Target, MORN repeat-containing protein 1: MEVAKQNYYVGETSNQLRDGYGVYYYANRFFRYEGDWVKGKKHGHGKLLMKDGSYYEGEFKDGEIDGHGFRKWEATGDNYSGEFLKGEMHGHGVMNYADGSQYRGEFDHNQRHGTGVLTDRGGNEYEGAWYKNKKHGQGVQTFL

Starting antibody Fv: VH: EVQLVESGGGLIQPGGSLRLSCAASGLFPFSFKMSWVRQAPGKGLEWVSVIRLNGSAKYADSVKGRFTISRDNSKNTLYLQMNSLRAEDTAVYYCARVMIGDDSWGQGTLVTVSS VL: DIQMTQSPSSLSASVGDRVTITCQASQDIGYGLNWYQQKPGKAPKLLIYDADKLYTGVPSRFSGSGSGTDFTFTISSLQPEDIATYYCQQGVPQPNTFGQGTRLEIK

Here is the predicted structure of the unmutated complex.
Amino acid sequence: MEVAKQNYYVGETSNQLRDGYGVYYYANRFFRYEGDWVKGKKHGHGKLLMKDGSYYEGEFKDGEIDGHGFRKWEATGDNYSGEFLKGEMHGHGVMNYADGSQYRGEFDHNQRHGTGVLTDRGGNEYEGAWYKNKKHGQGVQTFL
Amino acid sequence: EVQLVESGGGLIQPGGSLRLSCAASGLFPFSFKMSWVRQAPGKGLEWVSVIRLNGSAKYADSVKGRFTISRDNSKNTLYLQMNSLRAEDTAVYYCARVMIGDDSWGQGTLVTVSS
Amino acid sequence: DIQMTQSPSSLSASVGDRVTITCQASQDIGYGLNWYQQKPGKAPKLLIYDADKLYTGVPSRFSGSGSGTDFTFTISSLQPEDIATYYCQQGVPQPNTFGQGTRLEIK
């Protein structure tokens, strides 16, 4: 027997709002949150399971992914550890790509932006400026 | 992938103390919730304790007041201080990273409490 | 603490059989039920989480169902490598208690 089409919360409450530690099962059953709650909103630390098995674990503020965390994208196999702002990679972080390459540096609106180092699977390195995911301006390429 | 390695087990007399450690390594190794689970020889799994990132901890009734879980987030290390040990505490102790959709366990460390 | 009552405690079946194990929680846990497999000398492995979701890499012959207090774990066609002890665990309110286990053997 399956409980269908209901959001379902098991956890602590205050003034009839989710508050403290708890787990929230979304009606679509693709999404599930386990973690801290304040006044009915995800806030503090938690893990959000998303569609296709992708997930985020880290800080939440006012219901949004915000602060330090880890995101895994199941469709691509990529993962990211670092800063988030309002659901997006923003600030400093490390992206590990499924092809074995790694970017370490600044992000803005989910894109490599500012200064960063891209290392490919073979160990070749580009350190320099980035704009909207593309190498930009000045940089140093090191070959192995 | 996350690797968890327990240490600190051994033979101890009843009433003694031991401190178990669990070192976590890999990508994002130390989650907001970490647990200890034990298994007595020939018996089932028994949840022992959990600690969240904020230091909040909970214990099974069988160990309350004798065991203390703690974590050092800067070293990605989980601890279990076991005091006033009894024969029934004899078990393999696993550390585990147990959250929804996550399955990371150490190989276990044996604690034997015997005269 | 939430008590998890697992049934049966042991089970013997032939290769190819459908195997069913049940688990009952002492209070409503929603979908917050996990199923683990443990082979001798090894750490447990997660098979099913949130009552009916298959963990990554787990064969499709394993399945789970239920919500609230009553849960079922099924192996659709038993294989020789499925010899193990199986545990349910409630995974939401702490303490995250386990069932007592079901030892599965091949006839």

The site lay mostly across the target's strands, where tyrosines 8, 21 and 25 sat among charged residues such as Arg32, Glu34, Asp36, Lys47 and Glu57, with Arg29 on a nearby loop. Binder residues are marked VH or VL and numbered sequentially along each chain; unmarked residues belong to the target. All structures and binding effects came from a prediction model, and none was measured at the bench.

Trial 1 made VL p.Tyr31Asn, and there was reason to expect weaker binding than with the starting design, the first incumbent. In CDR-L1, the tyrosine had rested against Val3, Tyr25 and Arg29, while asparagine reached only Tyr25. A short amide probably could not cover the surface that the ring had. The substitution was dropped.

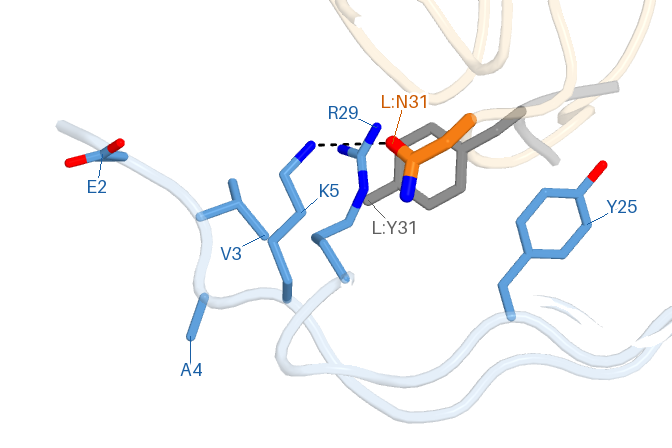
VL p.Tyr31Asn near target Val3, Tyr25 and Arg29, with the old side chain gray, the new one orange and target residues blue. Each close-up shows one of several predicted models, with close polar atoms joined by dashes; the description keeps to bonds found in a majority of the models.

Trial 2 combined VH p.Phe28Pro + VL p.Gly30Tyr, which was predicted to help binding. Glycine at VL 30 had offered only a backbone hydrogen bond to Tyr8. Tyrosine packed against Val3, Gln6, Tyr8 and Tyr25 and hydrogen-bonded to the Gln6 backbone, although VL Tyr31 and VL Gly32 lost their contacts with Tyr25. In CDR-H1, proline gave up Glu57 but kept Phe70, which VH Leu27 now also touched. The added aromatic packing was a plausible cause, but neither substitution was tried alone. Both were carried forward.

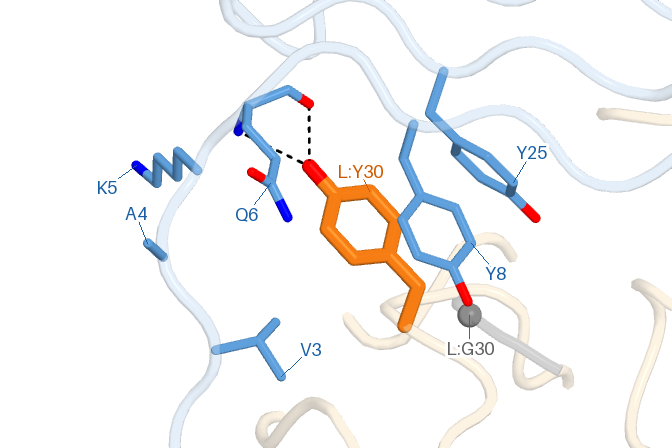
VL p.Gly30Tyr with target Val3, Gln6, Tyr8 and Tyr25.

Trial 3 introduced VL p.Tyr30Asn + p.Tyr31Asp, and the modelled grip became far looser than the incumbent's. VL Asn30 retained only Tyr8. VL Asp31 traded packing for salt bridges to Lys5 and Arg29 and a hydrogen bond to Tyr8. The whole pose shifted, and VH Phe32 lost Tyr21 and its backbone bond to Glu57. The new charge pairs apparently could not replace the rings, and the incumbent stood.

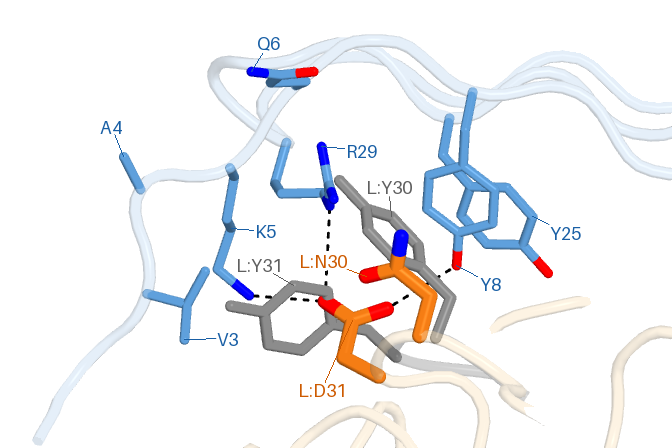
VL p.Tyr30Asn + p.Tyr31Asp with target Lys5, Tyr8, Tyr25 and Arg29.

Trial 4 tested VL p.Tyr30Trp, which weakened predicted binding. Tryptophan kept Tyr8 and Tyr25 and reached Ala4 and Arg29, but let go of Val3 and Gln6, including the hydrogen bond. In CDR-H3, VH Ile100 also lost its packing on Tyr33 and Glu34. An aromatic ring alone was therefore not enough, perhaps because the bulkier indole sat differently. Tyrosine stayed.

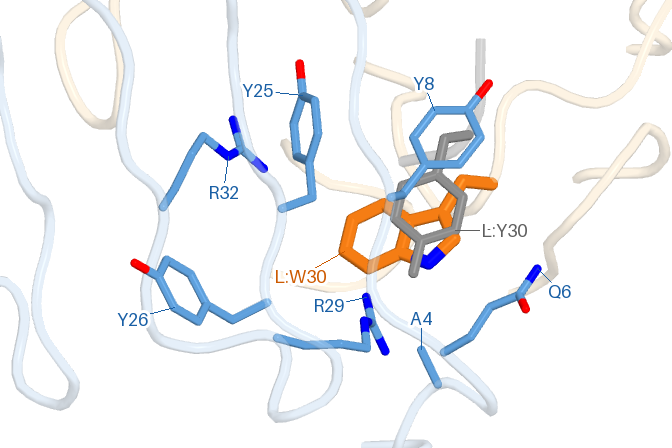
VL p.Tyr30Trp with target Ala4, Gln6, Tyr8, Tyr25 and Arg29.

In trial 5, with VH p.Pro28Lys + p.Met34Leu + p.Leu53Arg + VL p.Tyr30Gly, computed binding went down. VL Gly30 merely grazed Tyr8, though its neighbours regained Tyr25. VH Lys28 scarcely reached Phe70, and VH Leu27 lost it. VH Arg53 lay against His45 as leucine had, and VH 34 had no lasting target contact in either form. Thinner packing in both CDR1 loops was a likely cause, but the blame could not be divided. Nothing was kept.

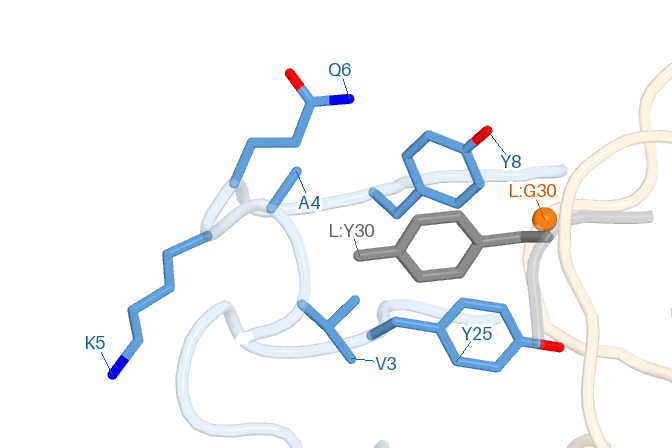
VL p.Tyr30Gly with target Val3, Gln6, Tyr8 and Tyr25.

In trial 6, judged against the incumbent, VH p.Asp103Ala conferred improved predicted binding. Neither side chain at this CDR-H3 position held a steady contact with the target. Elsewhere, the salt bridge from VH Asp102 to Lys47 disappeared, as did VL Val92's packing on Tyr25, so the contacts did not explain the gain. An effect on loop shape or local charge was conceivable. The alanine was carried forward.

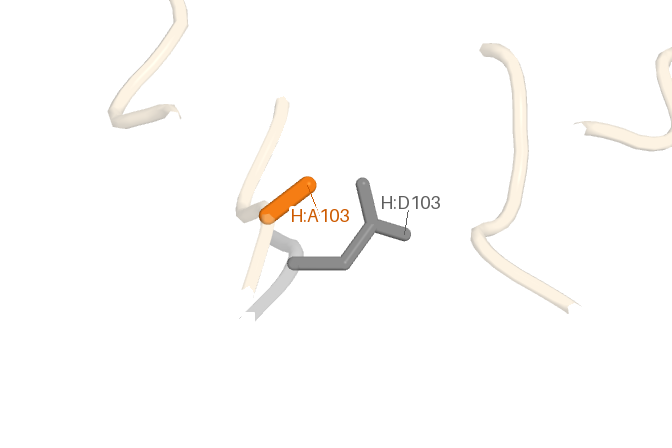
VH p.Asp103Ala, with no target residue close enough to be drawn.

Trial 7 made VH p.Met99Thr, and binding was expected to be neither stronger nor weaker. Methionine in CDR-H3 had packed against Glu34 and Lys47, whereas threonine hydrogen-bonded to Lys47. Nearby, VH Phe32 gained Glu34, Gly46 and Glu57 but lost Asp36, and VH Phe30 lost Glu57 and Gly69. The exchanges seemed to balance, and the incumbent was retained.

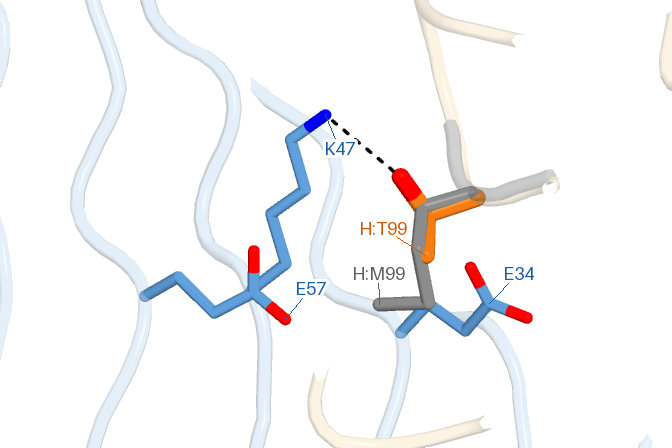
VH p.Met99Thr with target Glu34, Lys47 and Glu57.

Trial 8 combined VH p.Met34Leu + p.Leu53Arg + p.Ala57Thr + VL p.Lys53Thr, a set predicted to hinder binding. In CDR-H2, arginine added a hydrogen bond to His45, and in CDR-L2, threonine removed a positive charge from beside Arg29. VH 34 and VH 57 remained without stable target contacts. However, VH Leu27 and VH Pro28 both came away from Phe70, and VH Phe32 from Asp36, which may have outweighed the favourable-looking changes. The set was discarded.

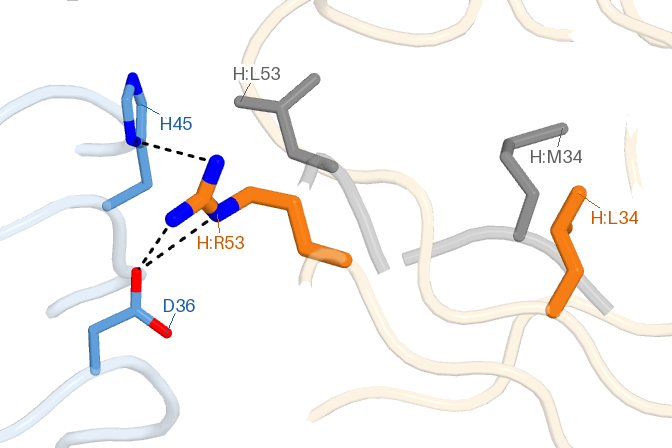
VH p.Leu53Arg + p.Met34Leu with target Asp36 and His45.

Trial 9 introduced VH p.Leu27Met + p.Pro28Leu + p.Phe32Leu + p.Ile100Arg, after which the binder was predicted to hold far more loosely than the incumbent. VH Ile100 had packed against Arg32, Tyr33, Glu34, Lys47 and Leu49, with backbone hydrogen bonds to Glu34 and Lys47. Arginine contacted only Arg32, placing like charges together. VH Met27 kept Phe70, VH Leu28 lost it, and VH Leu32 preserved much of the phenylalanine's footprint. The arginine was the leading suspect, though it was never isolated. None was adopted.

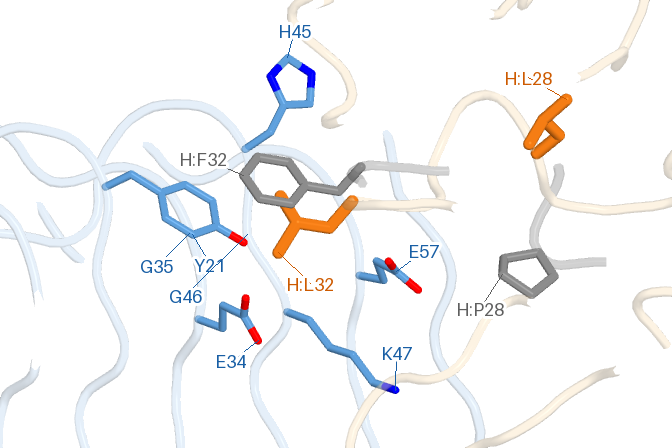
VH p.Phe32Leu + p.Pro28Leu with target Tyr21, Glu34, His45 and Glu57.

In trial 10, VH p.Leu53Trp + p.Met99Thr + VL p.Lys53Thr + p.Gln94Leu improved modelled binding. VH Trp53 both packed on His45 and hydrogen-bonded to it, and VH Thr99 again bonded to Lys47. VL Thr53 removed the like-charge pairing with Arg29, while VL Leu94 in CDR-L3 put a nonpolar side chain against Tyr21 in place of an amide. CDR-H1 also rearranged, with VH Ser31 bonding to Glu57 as VH Phe30 left it. VH Thr99 had been neutral alone and VL Thr53 had appeared in a losing set, so the tryptophan and leucine were attractive but unproven explanations. All four entered the incumbent.

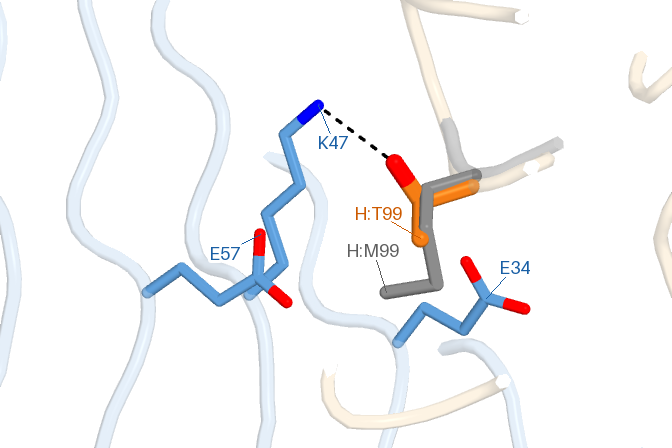
VH p.Met99Thr with target Glu34, Lys47 and Glu57.

In trial 11, with VL p.Pro93Lys + p.Pro95Glu, predicted binding stayed about level. Lysine leaned on Val10 as proline had, and VL 95 had no persistent target contact either way. VH Lys33 lost its packing on Tyr21 and VH Lys58 its salt bridge to Glu12, at no evident net cost. This part of CDR-L3 seemed tolerant, and the prolines stayed.

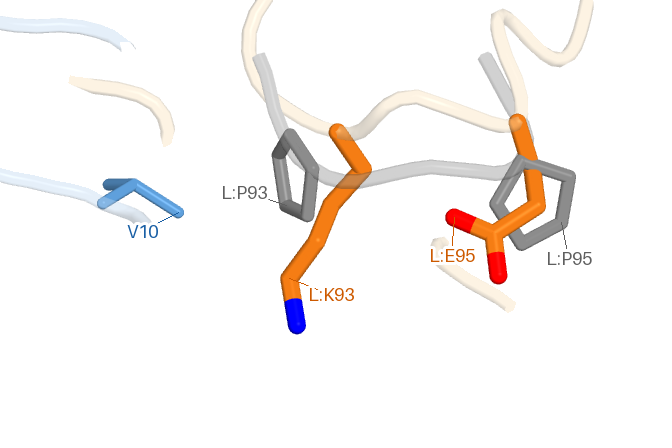
VL p.Pro93Lys + p.Pro95Glu with target Val10.

In trial 12, compared with the incumbent, VH p.Asn54Ser conferred essentially no change in computed binding. The CDR-H2 asparagine had only brushed Asp36, and serine made no steady contact, so there was presumably little to lose. Asparagine was retained.

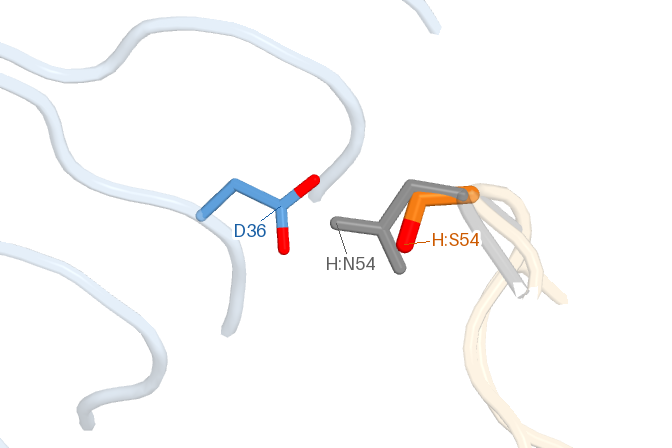
VH p.Asn54Ser with target Asp36.

Trial 13 made VH p.Val98Ile, and binding was expected to remain much the same. Neither branched side chain engaged the target consistently, and CDR-H3 seemed to accommodate the extra carbon without benefit. Valine stayed.

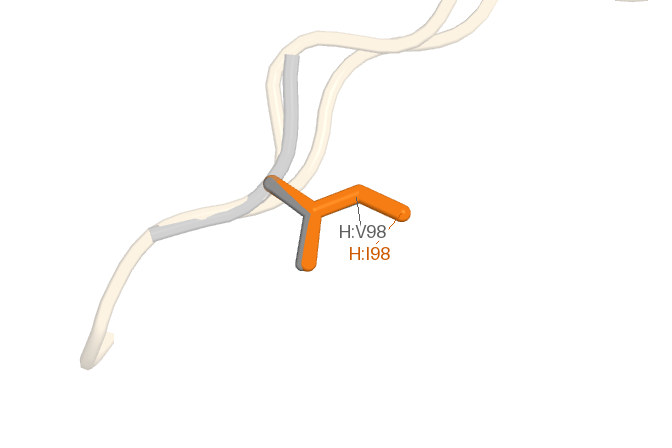
VH p.Val98Ile, with no target residue near enough to be drawn.

Trial 14 combined VH p.Leu27Ser + p.Ser31Val + p.Phe32Tyr + VL p.Tyr30Lys, which was predicted to hinder binding. VH Phe32 had lain across Glu34, Gly35, His45, Gly46, Lys47 and Glu57, with a backbone bond to Glu57. Tyrosine kept only His45, possibly because its hydroxyl did not fit that shallow surface. VH Val31 lost serine's hydrogen bond to Glu57, VH Ser27 only skimmed Phe70 and Asn79, and VL Lys30 kept Tyr8 but lost Tyr25. Any of these could have contributed, and the set was dropped.

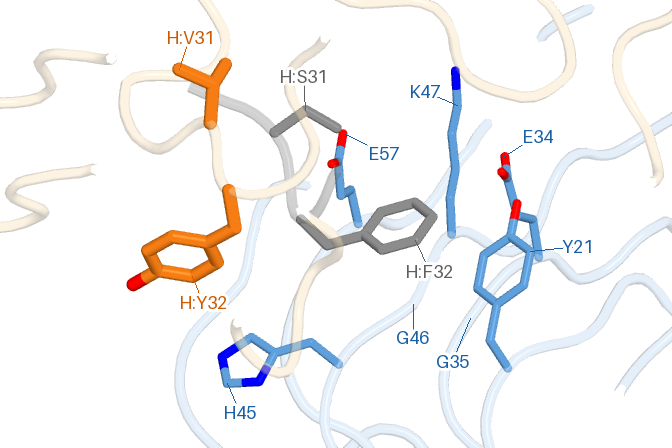
VH p.Phe32Tyr + p.Ser31Val with target Glu34, Gly35, His45, Gly46 and Glu57.

The best design overall came from trial 10 and carried VH p.Phe28Pro + p.Leu53Trp + p.Met99Thr + p.Asp103Ala + VL p.Gly30Tyr + p.Lys53Thr + p.Gln94Leu. Its interface was modelled with confidence, and its predicted binding was far better than the starting design's.

Final sequences: VH: EVQLVESGGGLIQPGGSLRLSCAASGLPPFSFKMSWVRQAPGKGLEWVSVIRWNGSAKYADSVKGRFTISRDNSKNTLYLQMNSLRAEDTAVYYCARVTIGDASWGQGTLVTVSS VL: DIQMTQSPSSLSASVGDRVTITCQASQDIYYGLNWYQQKPGKAPKLLIYDADTLYTGVPSRFSGSGSGTDFTFTISSLQPEDIATYYCQQGVPLPNTFGQGTRLEIK

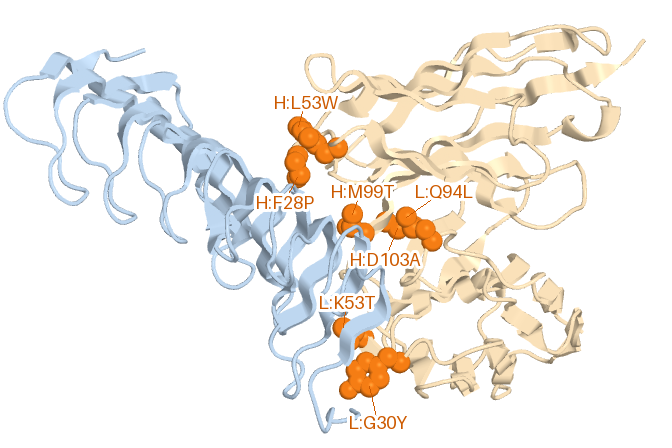
The final complex, with the target pale blue, the binder pale orange and side chains that differ from the start as orange spheres.

The predictions favoured tyrosines at VL 30 and VL 31, covering Tyr8, Tyr25 and Arg29, and alanine over aspartate at VH 103; single substitutions supported each preference. With less direct evidence, they favoured VH Phe32 over the Gly35 and Gly46 surface, hydrophobic VH Ile100 between Arg32 and Leu49, and VH Leu27 and VH Pro28 on Phe70. The best design also set VH Trp53 against His45 and VL Leu94 against Tyr21. Its untested salt bridges joined VH Lys33 to Glu34, VH Arg52 to Asp36, VL Asp50 to Arg32 and VL Asp52 to Arg29. VH 54, 98 and 99 and VL 93 and 95 tolerated the changes tried. The predictions argued against trading the CDR-L1 tyrosines for small or charged residues and against tryptophan at VL 30, and more tentatively against tyrosine at VH 32 or a positive charge facing Arg32.